Scientist: The target is a four helix bundle protein from Katanobacteria: MLSRQDQLVERLTKFALDCANLLKSLSLTEQNKIYGKQLVRSSSSIGANYVEATVASSKKEFANCVNIARREAKESLYWLNLLRKVSNSTDFIDLVDESEQILRILSAMVKTSKLE

The starting nanobody, numbered sequentially along its chain, is: QVQLQESGGGLVQAGGSLRLSCAASGRTDSIRIMGWFRQAPGTEREFVAAIIRSIGSTYYADSVKGRFTISIDKAKNTVYLQMNSLKPEDTAVYYCAAVGPRGRLSRNLYWGQGTQVTVSS

Here is the predicted structure of the unmutated complex.
Amino acid sequence: MLSRQDQLVERLTKFALDCANLLKSLSLTEQNKIYGKQLVRSSSSIGANYVEATVASSKKEFANCVNIARREAKESLYWLNLLRKVSNSTDFIDLVDESEQILRILSAMVKTSKLE
Amino acid sequence: QVQLQESGGGLVQAGGSLRLSCAASGRTDSIRIMGWFRQAPGTEREFVAAIIRSIGSTYYADSVKGRFTISIDKAKNTVYLQMNSLKPEDTAVYYCAAVGPRGRLSRNLYWGQGTQVTVSS
Repeated sequence: MLSRQDQLVERLTKFALDCANLLKSLSLTEQNKIYGKQLVRSSSSIGANYVEATVASSKKEFANCVNIARREAKESLYWLNLLRKVSNSTDFIDLVDESEQILRILSAMVKTSKLE
Repeated sequence: QVQLQESGGGLVQAGGSLRLSCAASGRTDSIRIMGWFRQAPGTEREFVAAIIRSIGSTYYADSVKGRFTISIDKAKNTVYLQMNSLKPEDTAVYYCAAVGPRGRLSRNLYWGQGTQVTVSS
């Protein structure tokens, strides 16, 4: 049985892989290549920063790492919204929805970790 | 857990308009996305439009952009599809769809029973 932290790491990992896989279905225009590269970077950074948070030695360190992950989630949503002008597949809409859910989760974590 | 009931289908001449409604009941507080799909005879069910409840973002298939508008009344848990400038190729059974906590638009949807839209030339 996975811990709540391990479950979130798994979810963030799946999000990044789903973003990368979605980009395989887009036409290879210069815009799609540029925005797609940014999405791959930002979406994978969410999980990477959350993993750093799971080994934090203080509440302050944890909050800082989760806040970086939150910013990467917000950036991922921005790149997804730019890319959606060229794709309206249900998979794409599902990733926008998932990015919003991840952003809300991480935002709540940052808020909670700053309350003392 | 979620039941969806469509209404508003019917026969309309090309160029006309129809408004479809879909009322959700049951455990509606967990619905994240509501939308519409359609299926013409001999074809696969295809995406038409969706709205993400939490942020209000709307999405449309290319074939209906500019002609169809999806909207939601959160208090009534009802989604609408305003269909303008209808064409004979819009003829299909229109299905309401809802995405719950573990679902996605691509799979694991709640479905309505469908409402027939027929556009004559």

Colleague: All structures and outcomes here are computed predictions, not measurements.

Scientist: What does Tyr59→Trp do in the binder's CDR2?

Colleague: It is predicted to weaken binding greatly. The tyrosine rests against the target's Arg84 and Ile93, while the tryptophan design has no reliable placement. The larger ring may be hard to accommodate in this setting. Tyrosine stays.

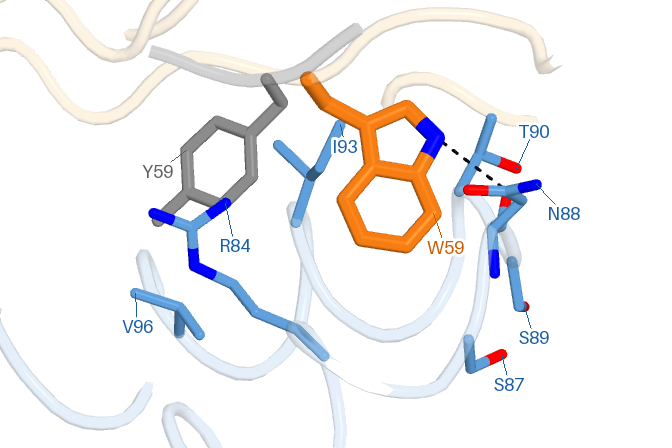
Tyr59→Trp near target Arg84, Asn88 and Ile93, with the old side chain gray, the new one orange and target residues blue. These views use one predicted model apiece and draw its polar contacts as dashes; only those that persist from model to model count as bonds in the text.

Scientist: And Ile52→Leu, in the same loop?

Colleague: That is predicted to be harmless, but no gain, so isoleucine remains. It sits against the target's Ile93, Val96 and Asp97, which leucine, branching farther from the backbone, only grazes. Looser packing seems tolerable here.

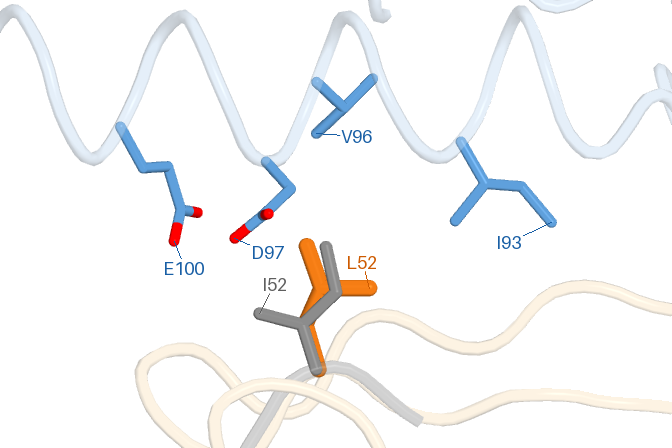
Ile52→Leu beside target Ile93, Val96 and Asp97.

Scientist: What about Ser54→Arg, also in CDR2?

Colleague: It scores above the start and becomes the best design so far. Serine only brushes the target's Arg104. Arginine lies against that residue and forms a salt bridge with target Glu100, an attraction that probably outweighs having two positive charges close together.

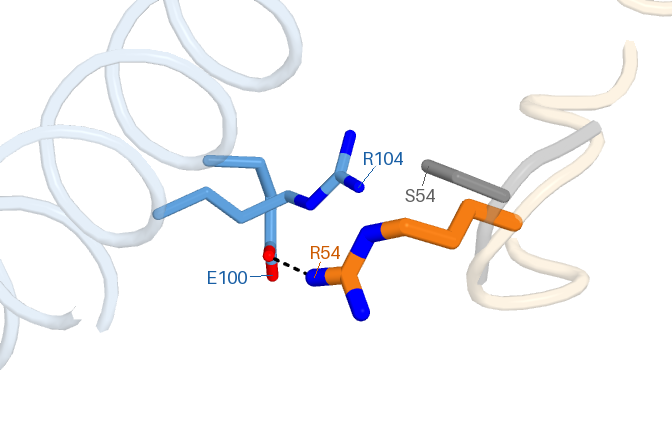
Ser54→Arg with target Glu100 and Arg104.

Scientist: How does Arg32→Thr fare in CDR1?

Colleague: It is predicted to be harmful and is dropped. Arginine lies along the target's Asp97 and Gln101, pairing its charge with Asp97. Short, neutral threonine cannot make that salt bridge, which may be why the binder sits differently, with Thr32 against target Ala48 and Val51.

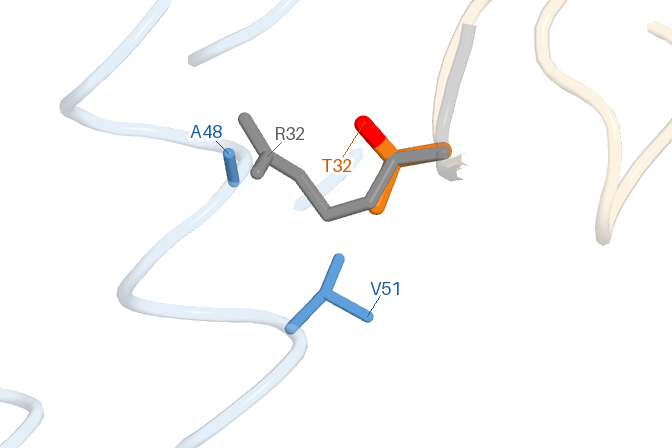
Arg32→Thr near target Ala48 and Val51, with the old binder laid onto the new pose.

Scientist: Suppose CDR3 takes Arg104→Pro/Ser106→Arg.

Colleague: The pair scores far below the best design so far. The binder's Arg104 leans on target Asp94, though close to the like charge of target Lys14, and Ser106 hydrogen-bonds to Asp94 through backbone and side chain. With both replaced, no dependable complex emerges, and neither substitution can be blamed alone.

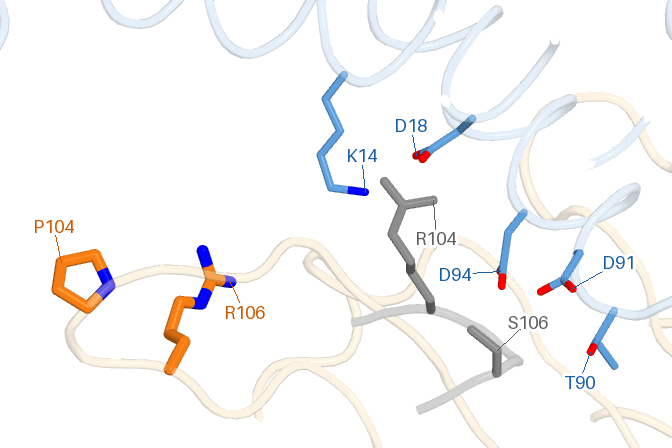
Arg104→Pro/Ser106→Arg laid onto the earlier pose, near target Lys14, Asp91 and Asp94.

Scientist: What happens with Arg54→His?

Colleague: Predicted binding weakens, so arginine is kept. Histidine still touches the target's Glu100 and Arg104, but the salt bridge is gone. That loss, natural for a shorter and mostly uncharged side chain, is the likely cost.

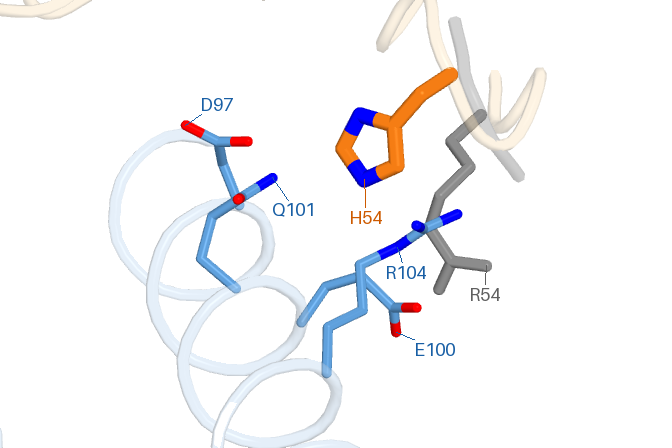
Arg54→His beside target Glu100 and Arg104.

Scientist: And Ile52→Leu/Pro101→Asp, spanning CDR2 and CDR3?

Colleague: Together they are predicted to be very harmful. Ile52 had covered target Ile93, Val96 and Asp97, Pro101 had no lasting contact, and now the binder's placement is uncertain. Since leucine alone was tolerated earlier, suspicion falls on Pro101→Asp or the combination. Proline may help shape CDR3, but the contacts don't settle it.

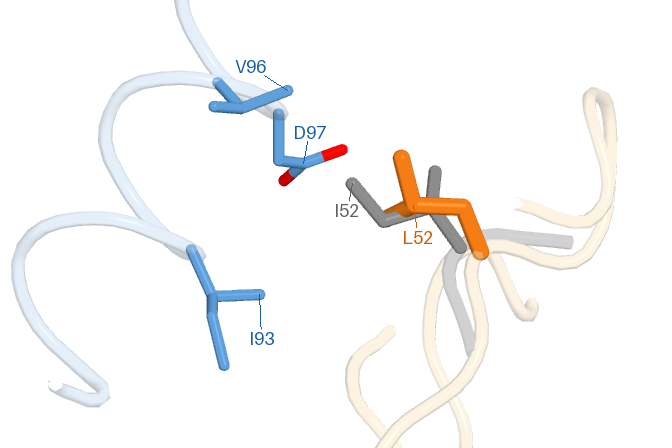
Ile52→Leu laid onto the earlier pose, by target Ile93, Val96 and Asp97.

Scientist: What comes of Ser57→Trp in CDR2?

Colleague: It is predicted to strengthen binding greatly and is carried forward. Serine has no steady partner, whereas tryptophan reaches the target's Leu77, Asn81 and Val96. Its broad ring plausibly buries a largely hydrophobic patch of helix surface. The binder's Tyr60 also gains a backbone hydrogen bond to target Asn88.

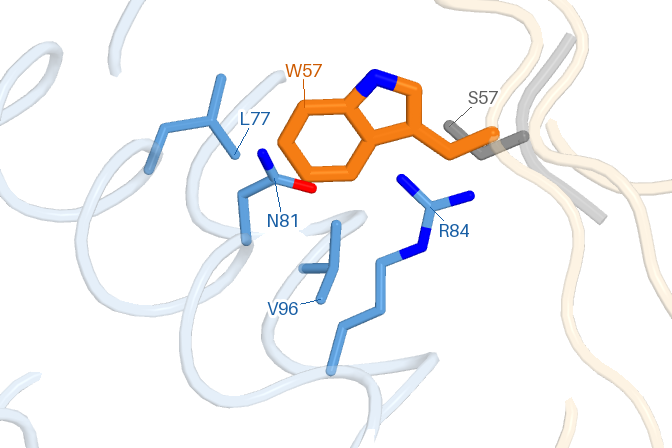
Ser57→Trp with target Leu77, Asn81, Arg84 and Val96.

Scientist: How about Ile55→Leu/Tyr59→Trp, on either side of it?

Colleague: The pair is predicted to be helpful, giving a new best design so far. Leu55 keeps isoleucine's contact with target Glu100 and adds Leu77. Trp59 retains tyrosine's contacts with target Arg84, Phe92 and Ile93, adds Asn88 and Val96, and hydrogen-bonds to the Arg84 backbone. Meanwhile, the binder's Arg54 loses its salt bridge. Neither substitution can take sole credit, and Tyr59→Trp alone fared badly in the starting design, so its effect seems to depend on its neighbours.

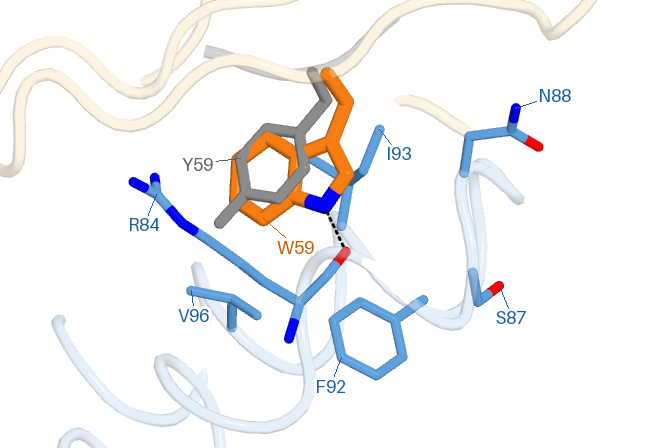
Tyr59→Trp among target Arg84, Asn88, Phe92, Ile93 and Val96.

Scientist: Back in CDR1, what does Arg32→Leu do?

Colleague: It sharply weakens predicted binding. Arginine's contacts with target Asp97 and Gln101 give way to a complex with no trustworthy arrangement. As both threonine and leucine fall short, this position probably needs arginine's reach and positive charge.

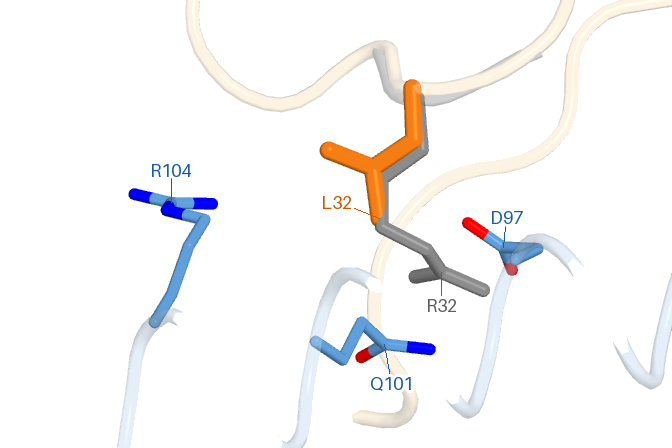
Arg32→Leu laid onto the earlier pose, near target Asp97, Gln101 and Arg104.

Scientist: And Trp59→Phe in CDR2?

Colleague: It scores about level, and tryptophan stays. Phenylalanine keeps contact with target Arg84, Phe92, Ile93 and Val96, but gives up Asn88 and the hydrogen bond. The binder's Thr58 gains a backbone hydrogen bond to Arg84, which may compensate, or aromatic packing may simply matter most.

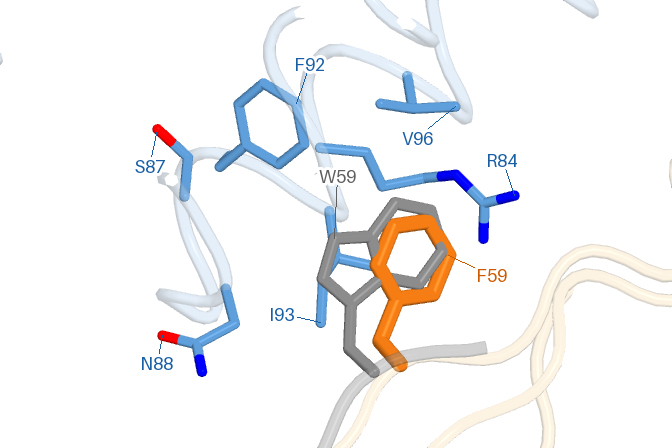
Trp59→Phe among target Arg84, Phe92, Ile93 and Val96.

Scientist: Where does Leu105→Tyr in CDR3 land?

Colleague: Far below the best design so far. Leucine nestles against the target's Thr90 and Ile93 while its backbone hydrogen-bonds to Asp94. The tyrosine design cannot be placed convincingly, perhaps because the ring is too bulky for that spot.

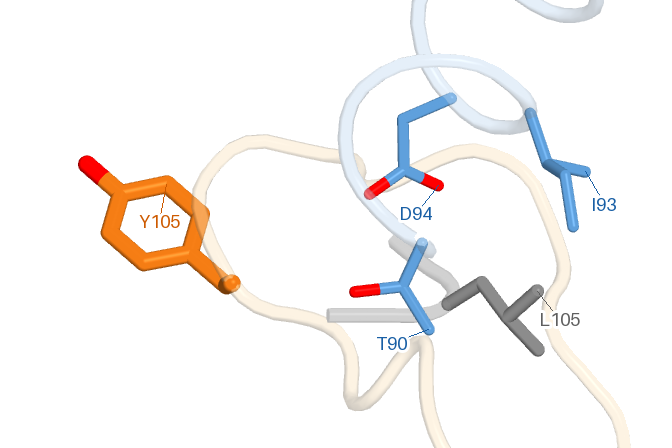
Leu105→Tyr laid onto the earlier pose, by target Thr90, Ile93 and Asp94.

Scientist: What about Ser106→Asn next door?

Colleague: It is predicted to be very harmful. Serine's hydrogen bonds to target Asp94 disappear, and asparagine finds no stable partner, suggesting that a small hydroxyl suits this carboxylate better than a longer amide. Elsewhere the binder's Arg54 recovers its salt bridge, but its Trp59 and Asp62 lose hydrogen bonds to target Arg84 and Asn88, respectively.

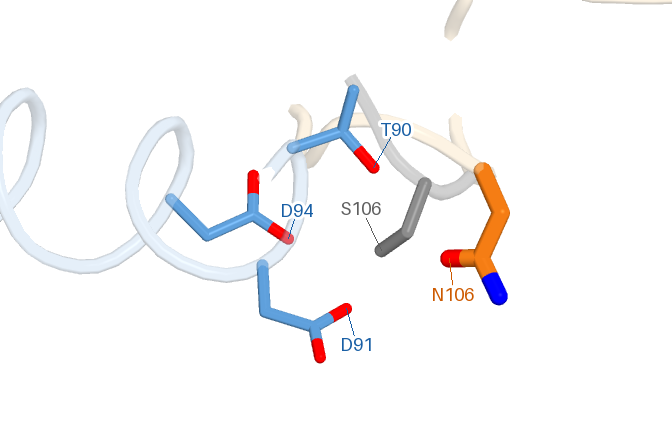
Ser106→Asn near target Thr90, Asp91 and Asp94.

Scientist: How does Ile52→Leu/Ser106→Lys compare?

Colleague: This design scores far below the best so far. Leu52 holds target Val96 and Asp97 but loses Ile93. Lys106, despite its complementary charge, only skims target Asp91 and Asp94, and the binder's Trp59 and Tyr60 lose contacts with Asn88. Losing serine's hydrogen bonds is a plausible cause, though this design doesn't isolate it.

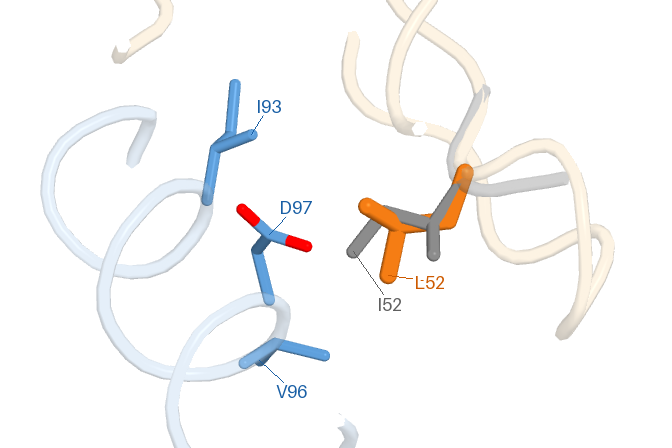
Ile52→Leu with target Ile93, Val96 and Asp97.

Scientist: And Leu105→Ala/Ser106→Glu, both in CDR3?

Colleague: They are predicted to weaken binding severely. The original residues engage target Thr90, Ile93 and Asp94, while neither replacement keeps a steady contact. Alanine offers less hydrophobic surface, and glutamate may be repelled by Asp94, but their shares can't be separated.

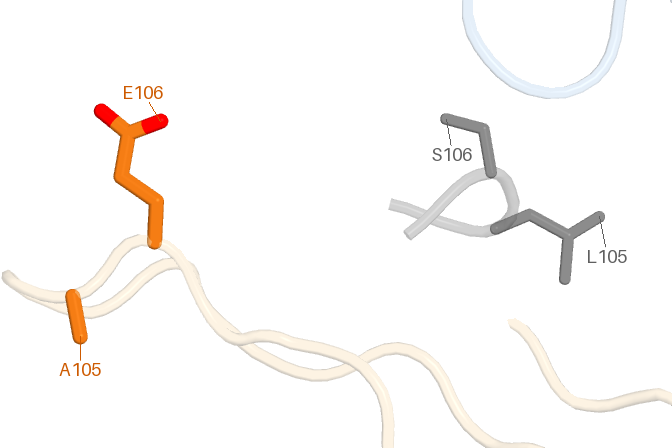
Leu105→Ala/Ser106→Glu, with the old binder laid onto the new pose and no target residue near enough to draw.

Scientist: What does Ala50→Ser do in CDR2?

Colleague: It is predicted to be very harmful. Alanine only just reaches target Ile93, yet with serine no reliable binding arrangement appears. So light a contact hardly explains the drop, though a hydroxyl might be unwelcome in tight, nonpolar surroundings.

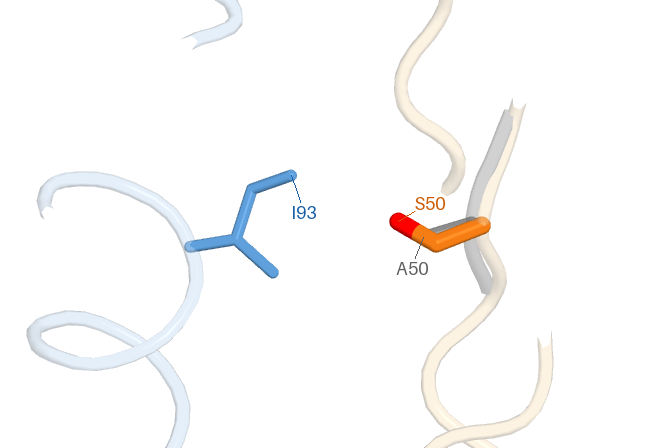
Ala50→Ser laid onto the earlier pose, beside target Ile93.

Scientist: And Arg54→Ser, restoring the starting residue?

Colleague: The reversal is predicted to be harmless but no better, so arginine remains. Serine trades packing against target Glu100 and Arg104 for a hydrogen bond to Glu100. Arginine has already lost its salt bridge in this design, which may explain why its earlier advantage has faded.

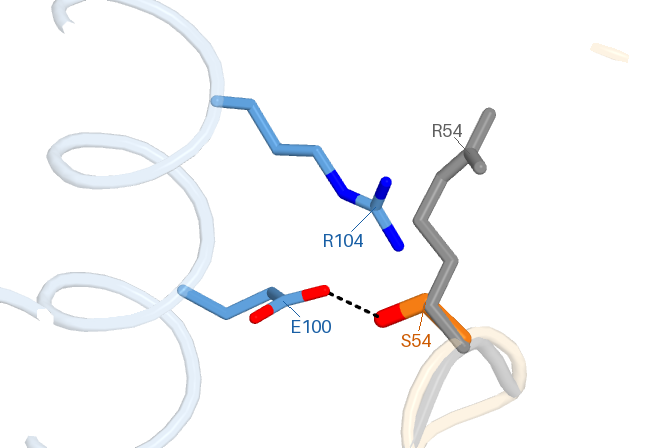
Arg54→Ser with target Glu100 and Arg104.

Scientist: Which design is best overall?

Colleague: The one carrying Ser54→Arg/Ile55→Leu/Ser57→Trp/Tyr59→Trp. It scores far above the start, with a confidently predicted interface. Its sequence is: QVQLQESGGGLVQAGGSLRLSCAASGRTDSIRIMGWFRQAPGTEREFVAAIIRRLGWTWYADSVKGRFTISIDKAKNTVYLQMNSLKPEDTAVYYCAAVGPRGRLSRNLYWGQGTQVTVSS

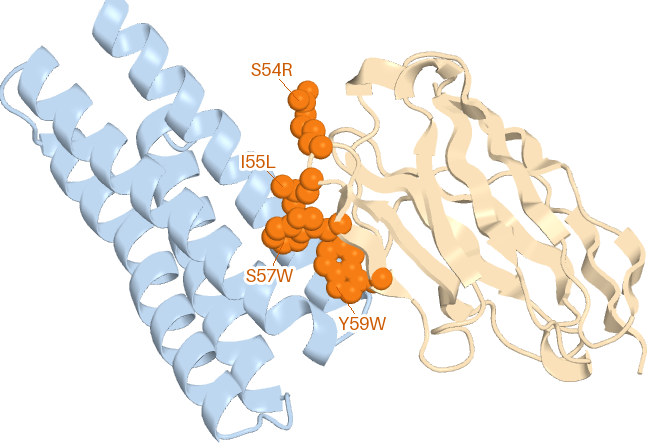
The whole final complex, with the target pale blue, the binder pale orange and side chains that differ from the start as orange spheres.

Scientist: So what does this target want from a binder?

Colleague: The predictions favor hydrophobic cover over the target's Leu77, Phe92, Ile93 and Val96. On the binder, that means tryptophan at 57, the clearest single gain, with tryptophan or phenylalanine at 59 when Leu55 and Trp57 are present, and an aliphatic side chain at 52.

They also favor specific partners for the target's acidic residues: Arg32 for Asp97, and Ser106 plus the Leu105 backbone for Asp94. Binder position 54, facing target Glu100, accepts arginine or serine in the final design. The framework contributes too, with Phe47 against target Thr90 and Ile93, and Tyr60 and Asp62 bonding to Asn88, though no substitution tests these.

The predictions argue against neutral replacements such as threonine or leucine at 32, serine at 50, tyrosine at 105 and longer side chains at 106, even those whose charge looks complementary.